# Side-chain swaps in a minibinder against a Sphingomonas TPR protein

The target, a tetratricopeptide repeat (TPR) protein from Sphingomonas (possibly a single domain of it): MIPMPASTRIGAHQVHIGIAEAGKMLAIKGRHKEALERYREALRLAQSAQAPDVFGRHYLQCVLESLEKLGDFVRVVDLATQAADAVGQRDTPFHRRDRASLLERAAVARLRLDERDAARDGFAEALALAGREGQPLSAMLLDWINRGLQITPVRIAEAQRKHGYWAVRAETVDPVRASRALTIPDSGSEEPLRGR

The starting binder, 89 residues long: MKKKKKEELKEDKDVLFILLFELLENRADIETIKKELKEFISKREKFKKEAKDIEDFSKNELMNLLISLLDKVLEELEELEEEEEEEEE

In silico complex, binder last:
């Protein structure tokens, strides 16, 4: 058919954004394995569209959250540390925020694995990058570790909620955009699910 | 000249990147992002029409605006890089 106009880059980004939003809706409903499938598709489409890096980094955060919710803390540590290492020493506000966030997610997962020394080091590094105001959860958990306090999964979850740790929340997802993405055919897939 | 314009566009890209990332990560207050975006646009004549009514924007509308602005900056950077390649040949 007729080639798309020069503004089709915005349209291509709407595709991967919508698919990721559908993944977020699934995650809110507790359907994390299905959410991961959507996020991985969004990542592939963002790469194919040569999307700005900010999108891929955000989708990775969504992947890490669903893996954490599934209890796969080992994979969270592996993926988050690999991603933090890939950022390396790049020194822009975006890269510093991205690396600090990834170190925090790995450290939280390490706490869930009872790896307190590694978690402490991770929180300290995240704070060095972003400061206490930029990473309040890291500051709180590091203080708990240093004071020798008992750190239970329930206390970790409460701290995460208090400091807005989760990017994927019911109030942050656009159900209209998610619903529209579910009605767009995937390659080789059955008819997409409609949003709720 | 071209070097200064390219450097300015790279700074514009960096500002738009972090604002979009903060919006996507839900770490910054949406009103703060609106204020910073209004300041960004107020210094740039070419974007003033696109910023009308930002205070009334939903999160989705704000995200679409950020994507649109970022795409324009990236297009201009690509055009400048193409011009540099032609001049070096």
């Amino acid at each position: 058919m007729i080639p798309m106009p020069a503004s089709t880059r915005i349209g291509a980004h709407q595709v991967h954004i919508g698919i990721a939003e559908a993944g977020k809706m699934l995650a809110i409903k507790g359907r994390h394995k299905e959410a991961l499938e959507r996020y991985r598709e969004a990542l592939r489409l963002a790469q194919s569209a040569q999307a700005p890096d900010v999108f891929g980094r955000h989708y990775l955060q969504c992947v890490l959250e669903s893996l954490e919710k599934l209890g796969d803390f080992v994979r969270v540590v592996d993926l988050a540390t690999q991603a933090a290492d890939a950022v390396g020493q790049r020194d822009t506000p975006f890269h510093r925020r991205d690396r600090a966030s990834l170190l925090e997610r790995a450290a939280v997962a390490r706490l869930r694995l009872d790896e307190r020394d590694a978690a402490r080091d991770g929180f300290a590094e995240a704070l060095a990058l972003a400061g206490r105001e930029g990473q309040p959860l890291s500051a709180m958990l590091l203080d708990w570790i240093n004071r020798g306090l008992q750190i239970t999964p329930v206390r970790i979850a409460e701290a995460q909620r208090k400091h807005g740790y989760w990017a994927v929340r019911a109030e942050t997802v656009d159900p209209v955009r998610a619903s529209r993405a579910l009605t767009i055919p995937d390659s080789g897939s059955e008819e997409p699910l409609r949003g709720r | 000249m071209k070097k200064k314009k390219k450097e300015e566009l790279k700074e514009d890209k960096d500002v738009l990147f972090i604002l979009l990332f903060e919006l996507l990560e839900n770490r910054a207050d949406i009103e703060t992002i609106k204020k910073e975006l209004k300041e960004f646009i107020s210094k740039r004549e070419k974007f003033k029409k696109e910023a009308k009514d930002i205070e009334d924007f939903s999160k989705n509308e704000l995200m679409n605006l950020l994507i649109s602005l970022l795409d324009k900056v990236l297009e201009e950077l690509e055009e400048l890089e193409e011009e540099e390649e032609e001049e070096e040949e």

The site combines a largely hydrophobic target patch (Pro52, Val54, Phe55, Phe94) with polar surroundings, including His58, Arg97, Glu104 and Arg177. The binder meets it mainly with helix 1, the following loop and helix 4.

All structures and binding effects here come from computation, not experiment. Each variant is built on and compared with the baseline, meaning the best design so far.

## 1. F17Q, E50Y, M63H

This variant should bind more tightly than the starting design. In helix 1, Gln17 trades contact with target Pro52 for Val54 and keeps Phe94. In helix 4, His63 stays against target Ile17 and adds a hydrogen bond to Arg177, while binder Tyr50 makes no lasting contact. Credit can't be divided, and all three swaps enter the baseline.

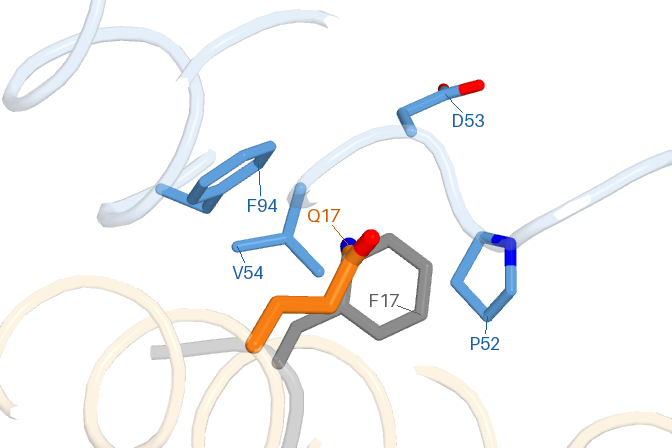
F17Q near target Pro52, Asp53, Val54 and Phe94, with the old side chain gray, the new one orange and target residues blue. Here and below, any dashes link polar atoms that lie close in one sampled model; the text counts only contacts that most of the models share.

## 2. E22I, I67W, L70V

Predicted binding drops sharply. Ile22 still lies against target Arg97 but cannot form glutamate's salt bridge. In helix 4, Trp67 adds target His13 to its Phe55 contact, and Val70 keeps Pro52. Binder Asp14 loses its hydrogen bonds to target Thr92 and Phe94. Lost charge pairing or tryptophan's bulk could be responsible.

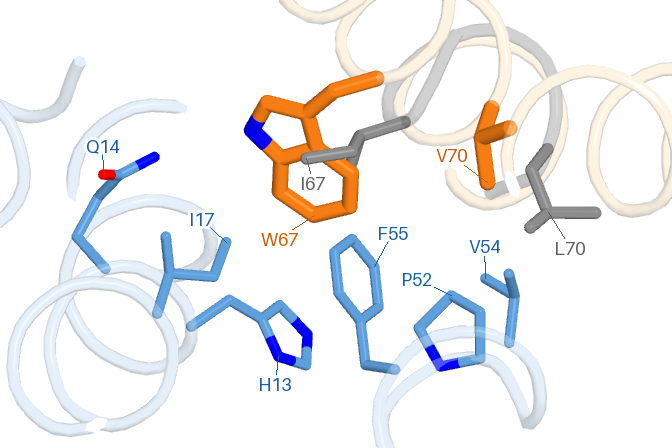
I67W and L70V near target His13, Pro52 and Phe55.

## 3. I18M

The I18M variant is predicted to bind more tightly and becomes the baseline. Met18 touches target Pro93 and Phe94, as isoleucine does, while binder Phe21 gains contact with target Gln61 and Asp98. A flexible, unbranched side chain may let helix 1 settle more snugly.

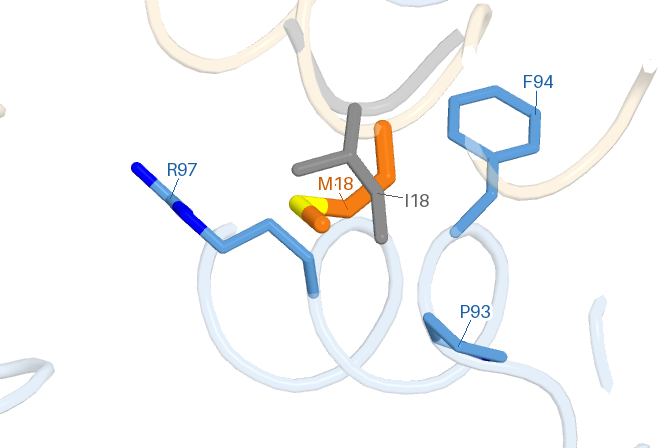
I18M beside target Pro93, Phe94 and Arg97.

## 4. R27Y, L70Y

This pair should weaken binding considerably. In the binder's loop, Arg27 pairs with target Glu104, despite the nearby positive charges of Arg97 and Arg105. Tyr27 gives up that salt bridge for contact with target Arg97 and a hydrogen bond to Ser101. Tyr70 keeps target Pro52, and Asp14's hydrogen bonds disappear. Either tyrosine could be at fault.

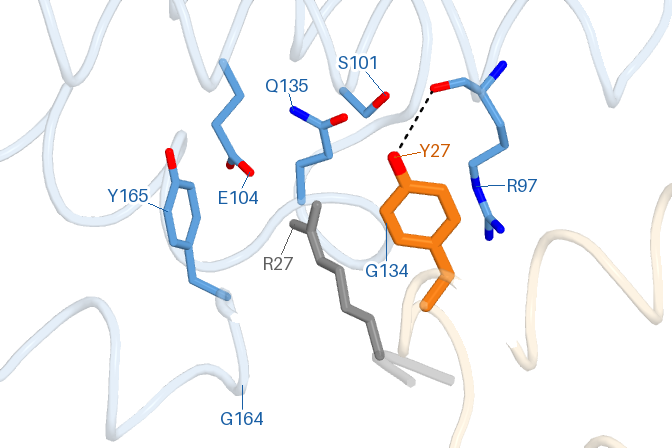
R27Y among target Arg97, Ser101 and Glu104.

## 5. E25T, S68F

Computed binding falls steeply. Glu25, in helix 1, hydrogen-bonds to target His58, rests against Gln61 and pairs with Arg105. Short, neutral Thr25 only grazes the surface, which plausibly contributes. Phe68 makes a new contact with target Met4, and the binder shifts position.

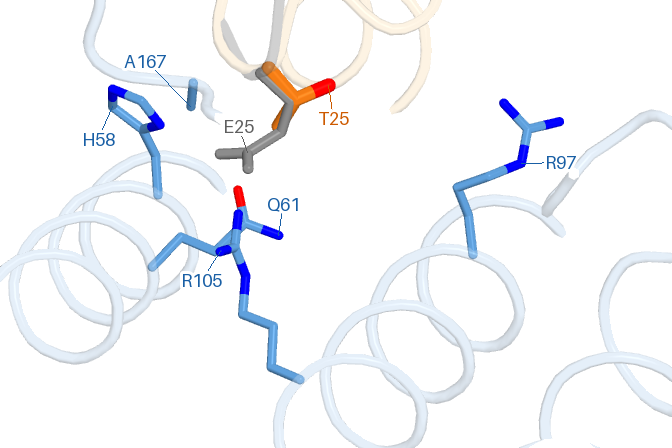
E25T near target His58, Gln61 and Arg105.

## 6. Q17L, E78Y

This variant is expected to bind far less tightly. In the current baseline, Gln17 hydrogen-bonds to the backbone of target Asp53 and Val54. Leucine has no polar group for that job and also loses target Phe94. Tyr78 abandons a salt bridge with target Arg9, so both swaps remove polar links that may matter.

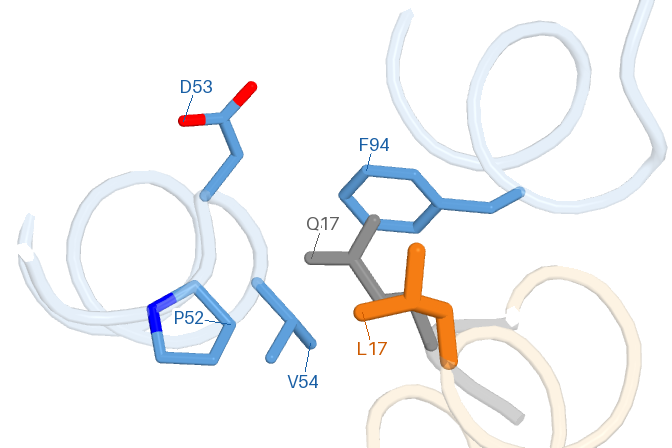
Q17L beside target Asp53, Val54 and Phe94.

## 7. E22K, R27W, K59L

This variant should bind about as well as the baseline, which stays. The salt bridges to target Arg97 and Glu104 both go, but Trp27 lies against target Arg97 and Ser101, and Leu59 meets Glu171 and Thr172. The binder moves, and its backbone at Leu23 and Leu24 hydrogen-bonds to target Arg169. These gains may offset the losses.

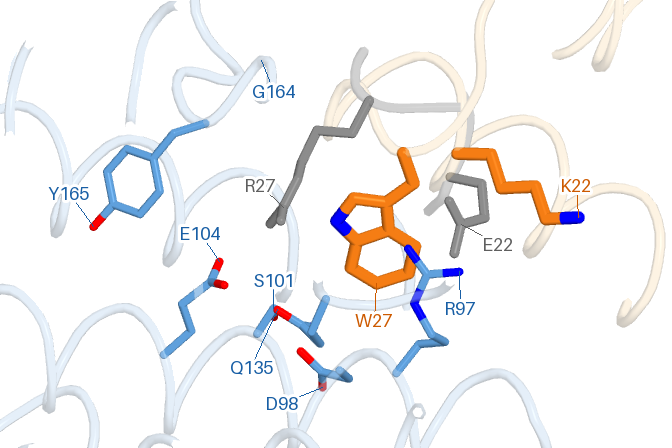
R27W and E22K near target Arg97, Ser101 and Glu104.

## 8. Q17R, E22S, D71N

Predicted binding heads far downward. Arg17 gains a salt bridge to target Asp53 but loses glutamine's backbone hydrogen bonds. Ser22 holds target Arg97 by a hydrogen bond in place of a salt bridge, and Asn71 loses aspartate's hydrogen bond to target His13. The new charge pair apparently cannot cover the combined cost.

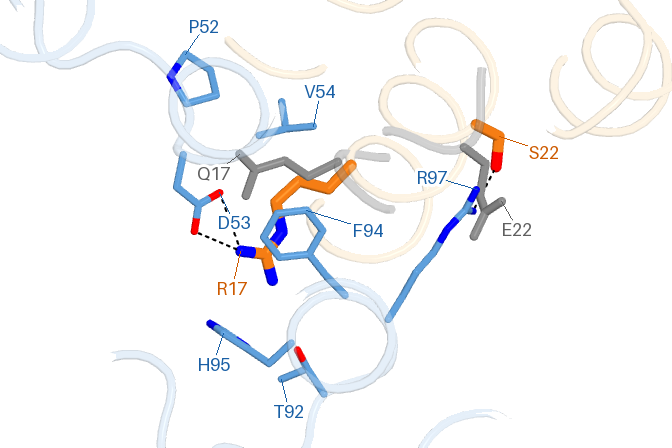
Q17R and E22S near target Asp53, Phe94 and Arg97.

## 9. L24N, E25D, N26K

This variant is modelled as a much weaker binder. Asn24 keeps target His58, but the shorter Asp25 leaves His58, Gln61 and Arg105 for Arg97. Lys26 loses asparagine's hydrogen bonds to target Ala167 and Thr172, pairing with Glu104 uncomfortably close to Arg105. The binder shifts, and keeping a negative charge at 25 does not rescue the combination.

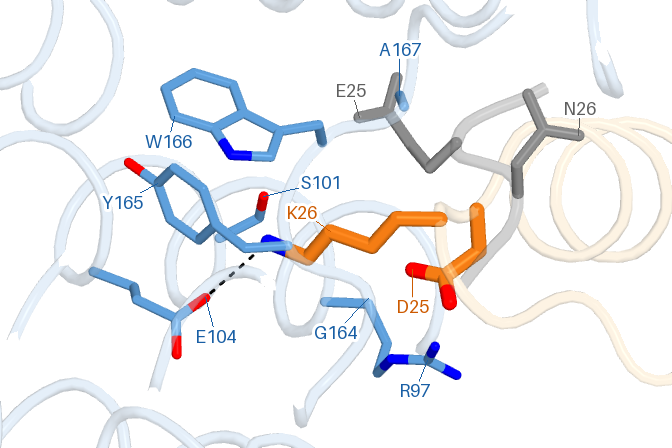
N26K and E25D near target Arg97, Glu104 and Ala167.

## 10. E25T

Alone, E25T should weaken binding. Thr25 merely brushes target Trp166 and Ala167, leaving glutamate's partners behind, so the position probably needs both reach and charge. The drop is smaller than in variant 5, suggesting that S68F adds its own penalty there.

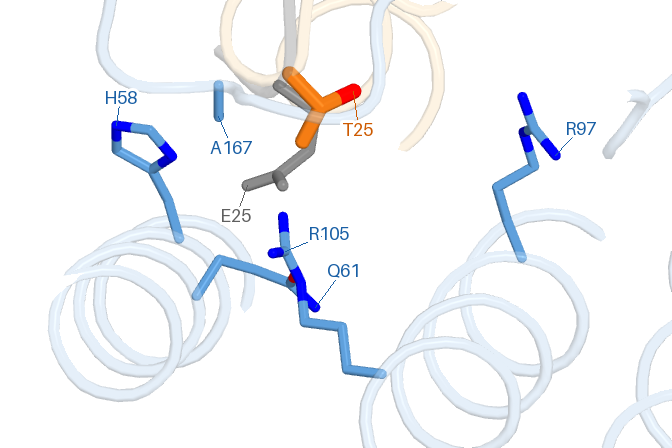
E25T with target His58, Gln61, Arg105 and Ala167.

## 11. D71V, L74H

Predicted binding rises, and both helix 4 swaps join the baseline. Val71 exchanges a hydrogen bond to target His13 for nonpolar contact with Ile10 and His13. His74 keeps target Pro52, adds Ala51 and hydrogen-bonds to the Gln50 backbone. The binder repositions, bringing its Tyr50 onto target Met4 and its Lys72 onto Pro5. Asp14's hydrogen bonds vanish here too, so they seem dispensable.

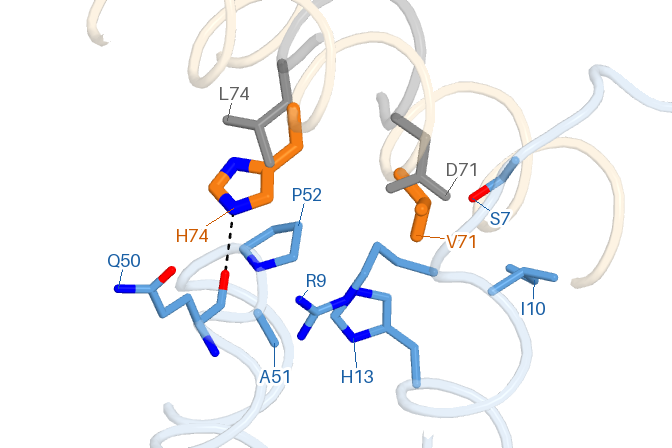
D71V and L74H near target Ile10, His13, Gln50 and Pro52.

## 12. N64D

The N64D variant is predicted to bind about as tightly as the baseline and isn't kept. Asn64, in helix 4, only skims target Met4 and Arg177, whereas Asp64 forms a salt bridge with Arg180. The cost of taking charged groups out of water may cancel the benefit.

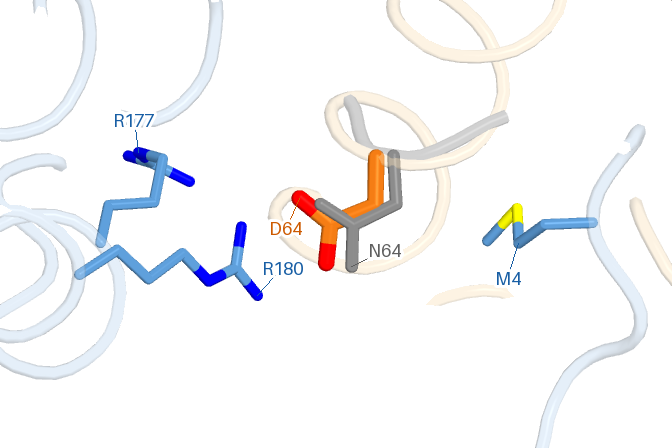
N64D near target Met4, Arg177 and Arg180.

## 13. S68P

S68P should make binding much weaker. Ser68 now sits against target Met4 and Pro5, and proline loses both. Binder Tyr50 also leaves target Met4, and binder Asn60 loses its hydrogen bond to target Arg177. Proline lacks the backbone NH a helix needs, so it probably distorts helix 4.

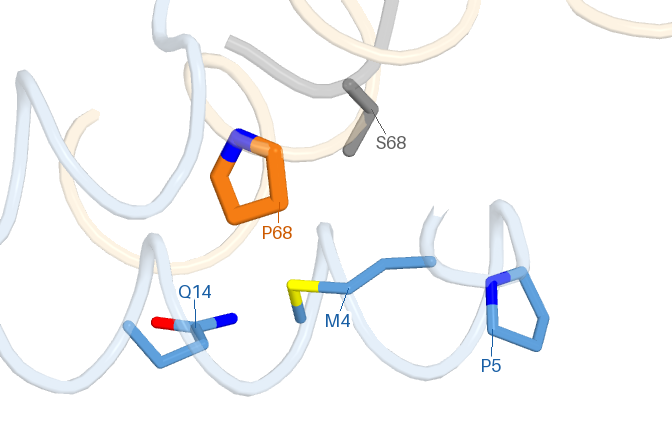
S68P near target Met4, Pro5 and Gln14.

## 14. E22A, N64D, K72T

Computed binding stays roughly level, and the baseline stands. Ala22 gives up the salt bridge to target Arg97, Thr72 loosens contact with target Pro5, and Asp64 pairs with target Arg177 and Arg180. The changes may balance, or each may matter little.

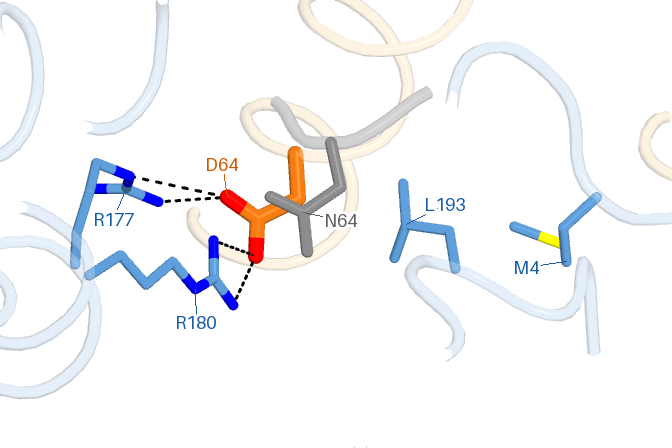
N64D beside target Met4, Arg177 and Arg180.

## 15. L69K, H74F

This variant is expected to bind much less tightly. Lys69 loses leucine's contact with target Pro5. Phe74 reaches target Pro52 and Phe55 but cannot hydrogen-bond to the Gln50 backbone. The binder shifts and its Tyr50 leaves target Met4, so a weaker hold on the target's N-terminal segment may contribute.

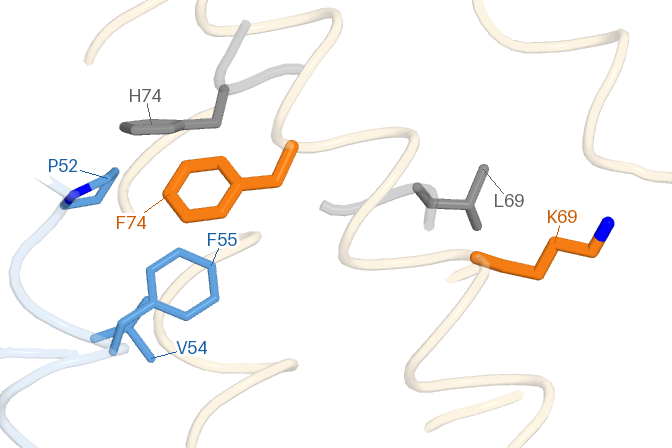
H74F and L69K near target Pro52, Val54 and Phe55, with the old binder overlaid on the new pose.

## 16. L24Q, E25L, L70R

These swaps should weaken binding. Gln24 and Arg70 keep their respective contacts with target His58 and Pro52. Leu25 retains target Gln61 but loses the polar links to His58 and Arg105. The binder shifts, breaking Gln17's backbone hydrogen bonds. The result fits a preference for glutamate at 25, without isolating it.

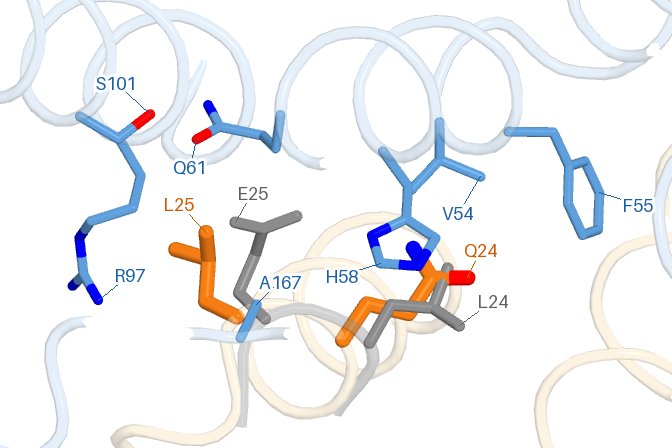
E25L and L24Q near target Phe55, His58 and Gln61.

## 17. R44N

Predicted binding is essentially unchanged, so the baseline stays. Neither arginine nor asparagine makes lasting target contact from this binder loop, which likely explains the indifference.

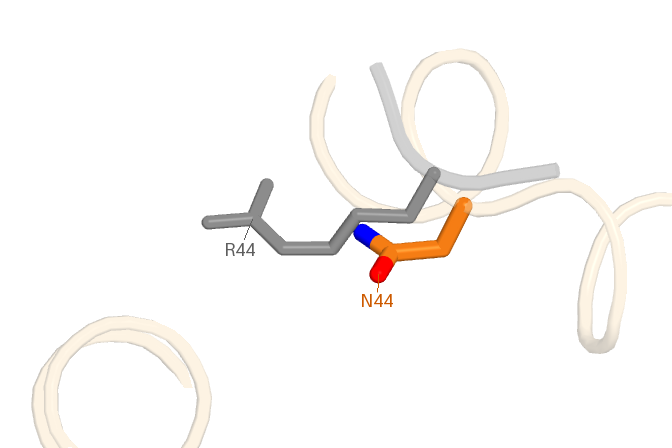
R44N, with no target residue close enough to draw.

## What this target wants

The best design is variant 11, carrying F17Q, I18M, E50Y, M63H, D71V and L74H: MKKKKKEELKEDKDVLQMLLFELLENRADIETIKKELKEFISKREKFKKYAKDIEDFSKNELHNLLISLLVKVHEELEELEEEEEEEEE

It is predicted to bind far better than the start, and its interface is modelled with confidence.

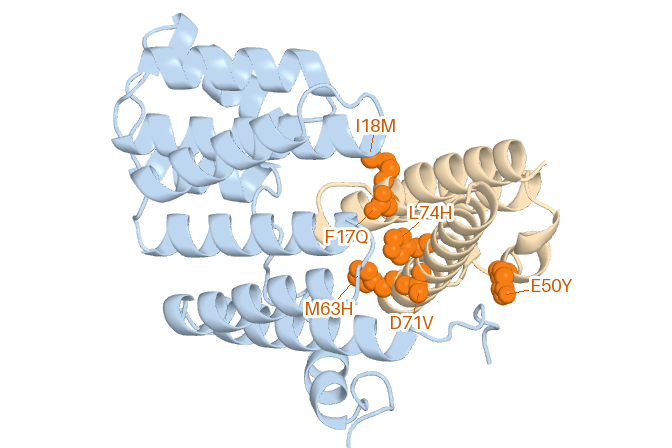
The final complex, with the target pale blue, the binder pale orange and side chains that differ from the start as orange spheres.

The predictions favor nonpolar contacts edged with well-placed polar groups. In helix 1, that means flexible Met18 against target Pro93 and Phe94, aromatic Phe21 between Val54 and Arg97, and a long, acidic Glu25 reaching His58 and Arg105. Single swaps support the choices at 18 and 25, while Phe21 is never varied. Gln17 appears useful for hydrogen-bonding to the target backbone, as does loop residue Asn26.

In helix 4, the predictions favor small, nonpolar Val71 at target Ile10 and His13, together with hydrogen-bonding His74 at the Gln50 backbone. Binder Tyr50, Ser68 and Leu69 cover the target's Met4 and Pro5 region. Most of this evidence comes from combined swaps and is less certain.

Avoid proline, and probably bulk, at binder position 68, along with shortening or neutralizing Glu25. Salt bridges need judging case by case: adding one at 64 brings no predicted gain, and those at 22 and 27 can go without predicted loss when other contacts form.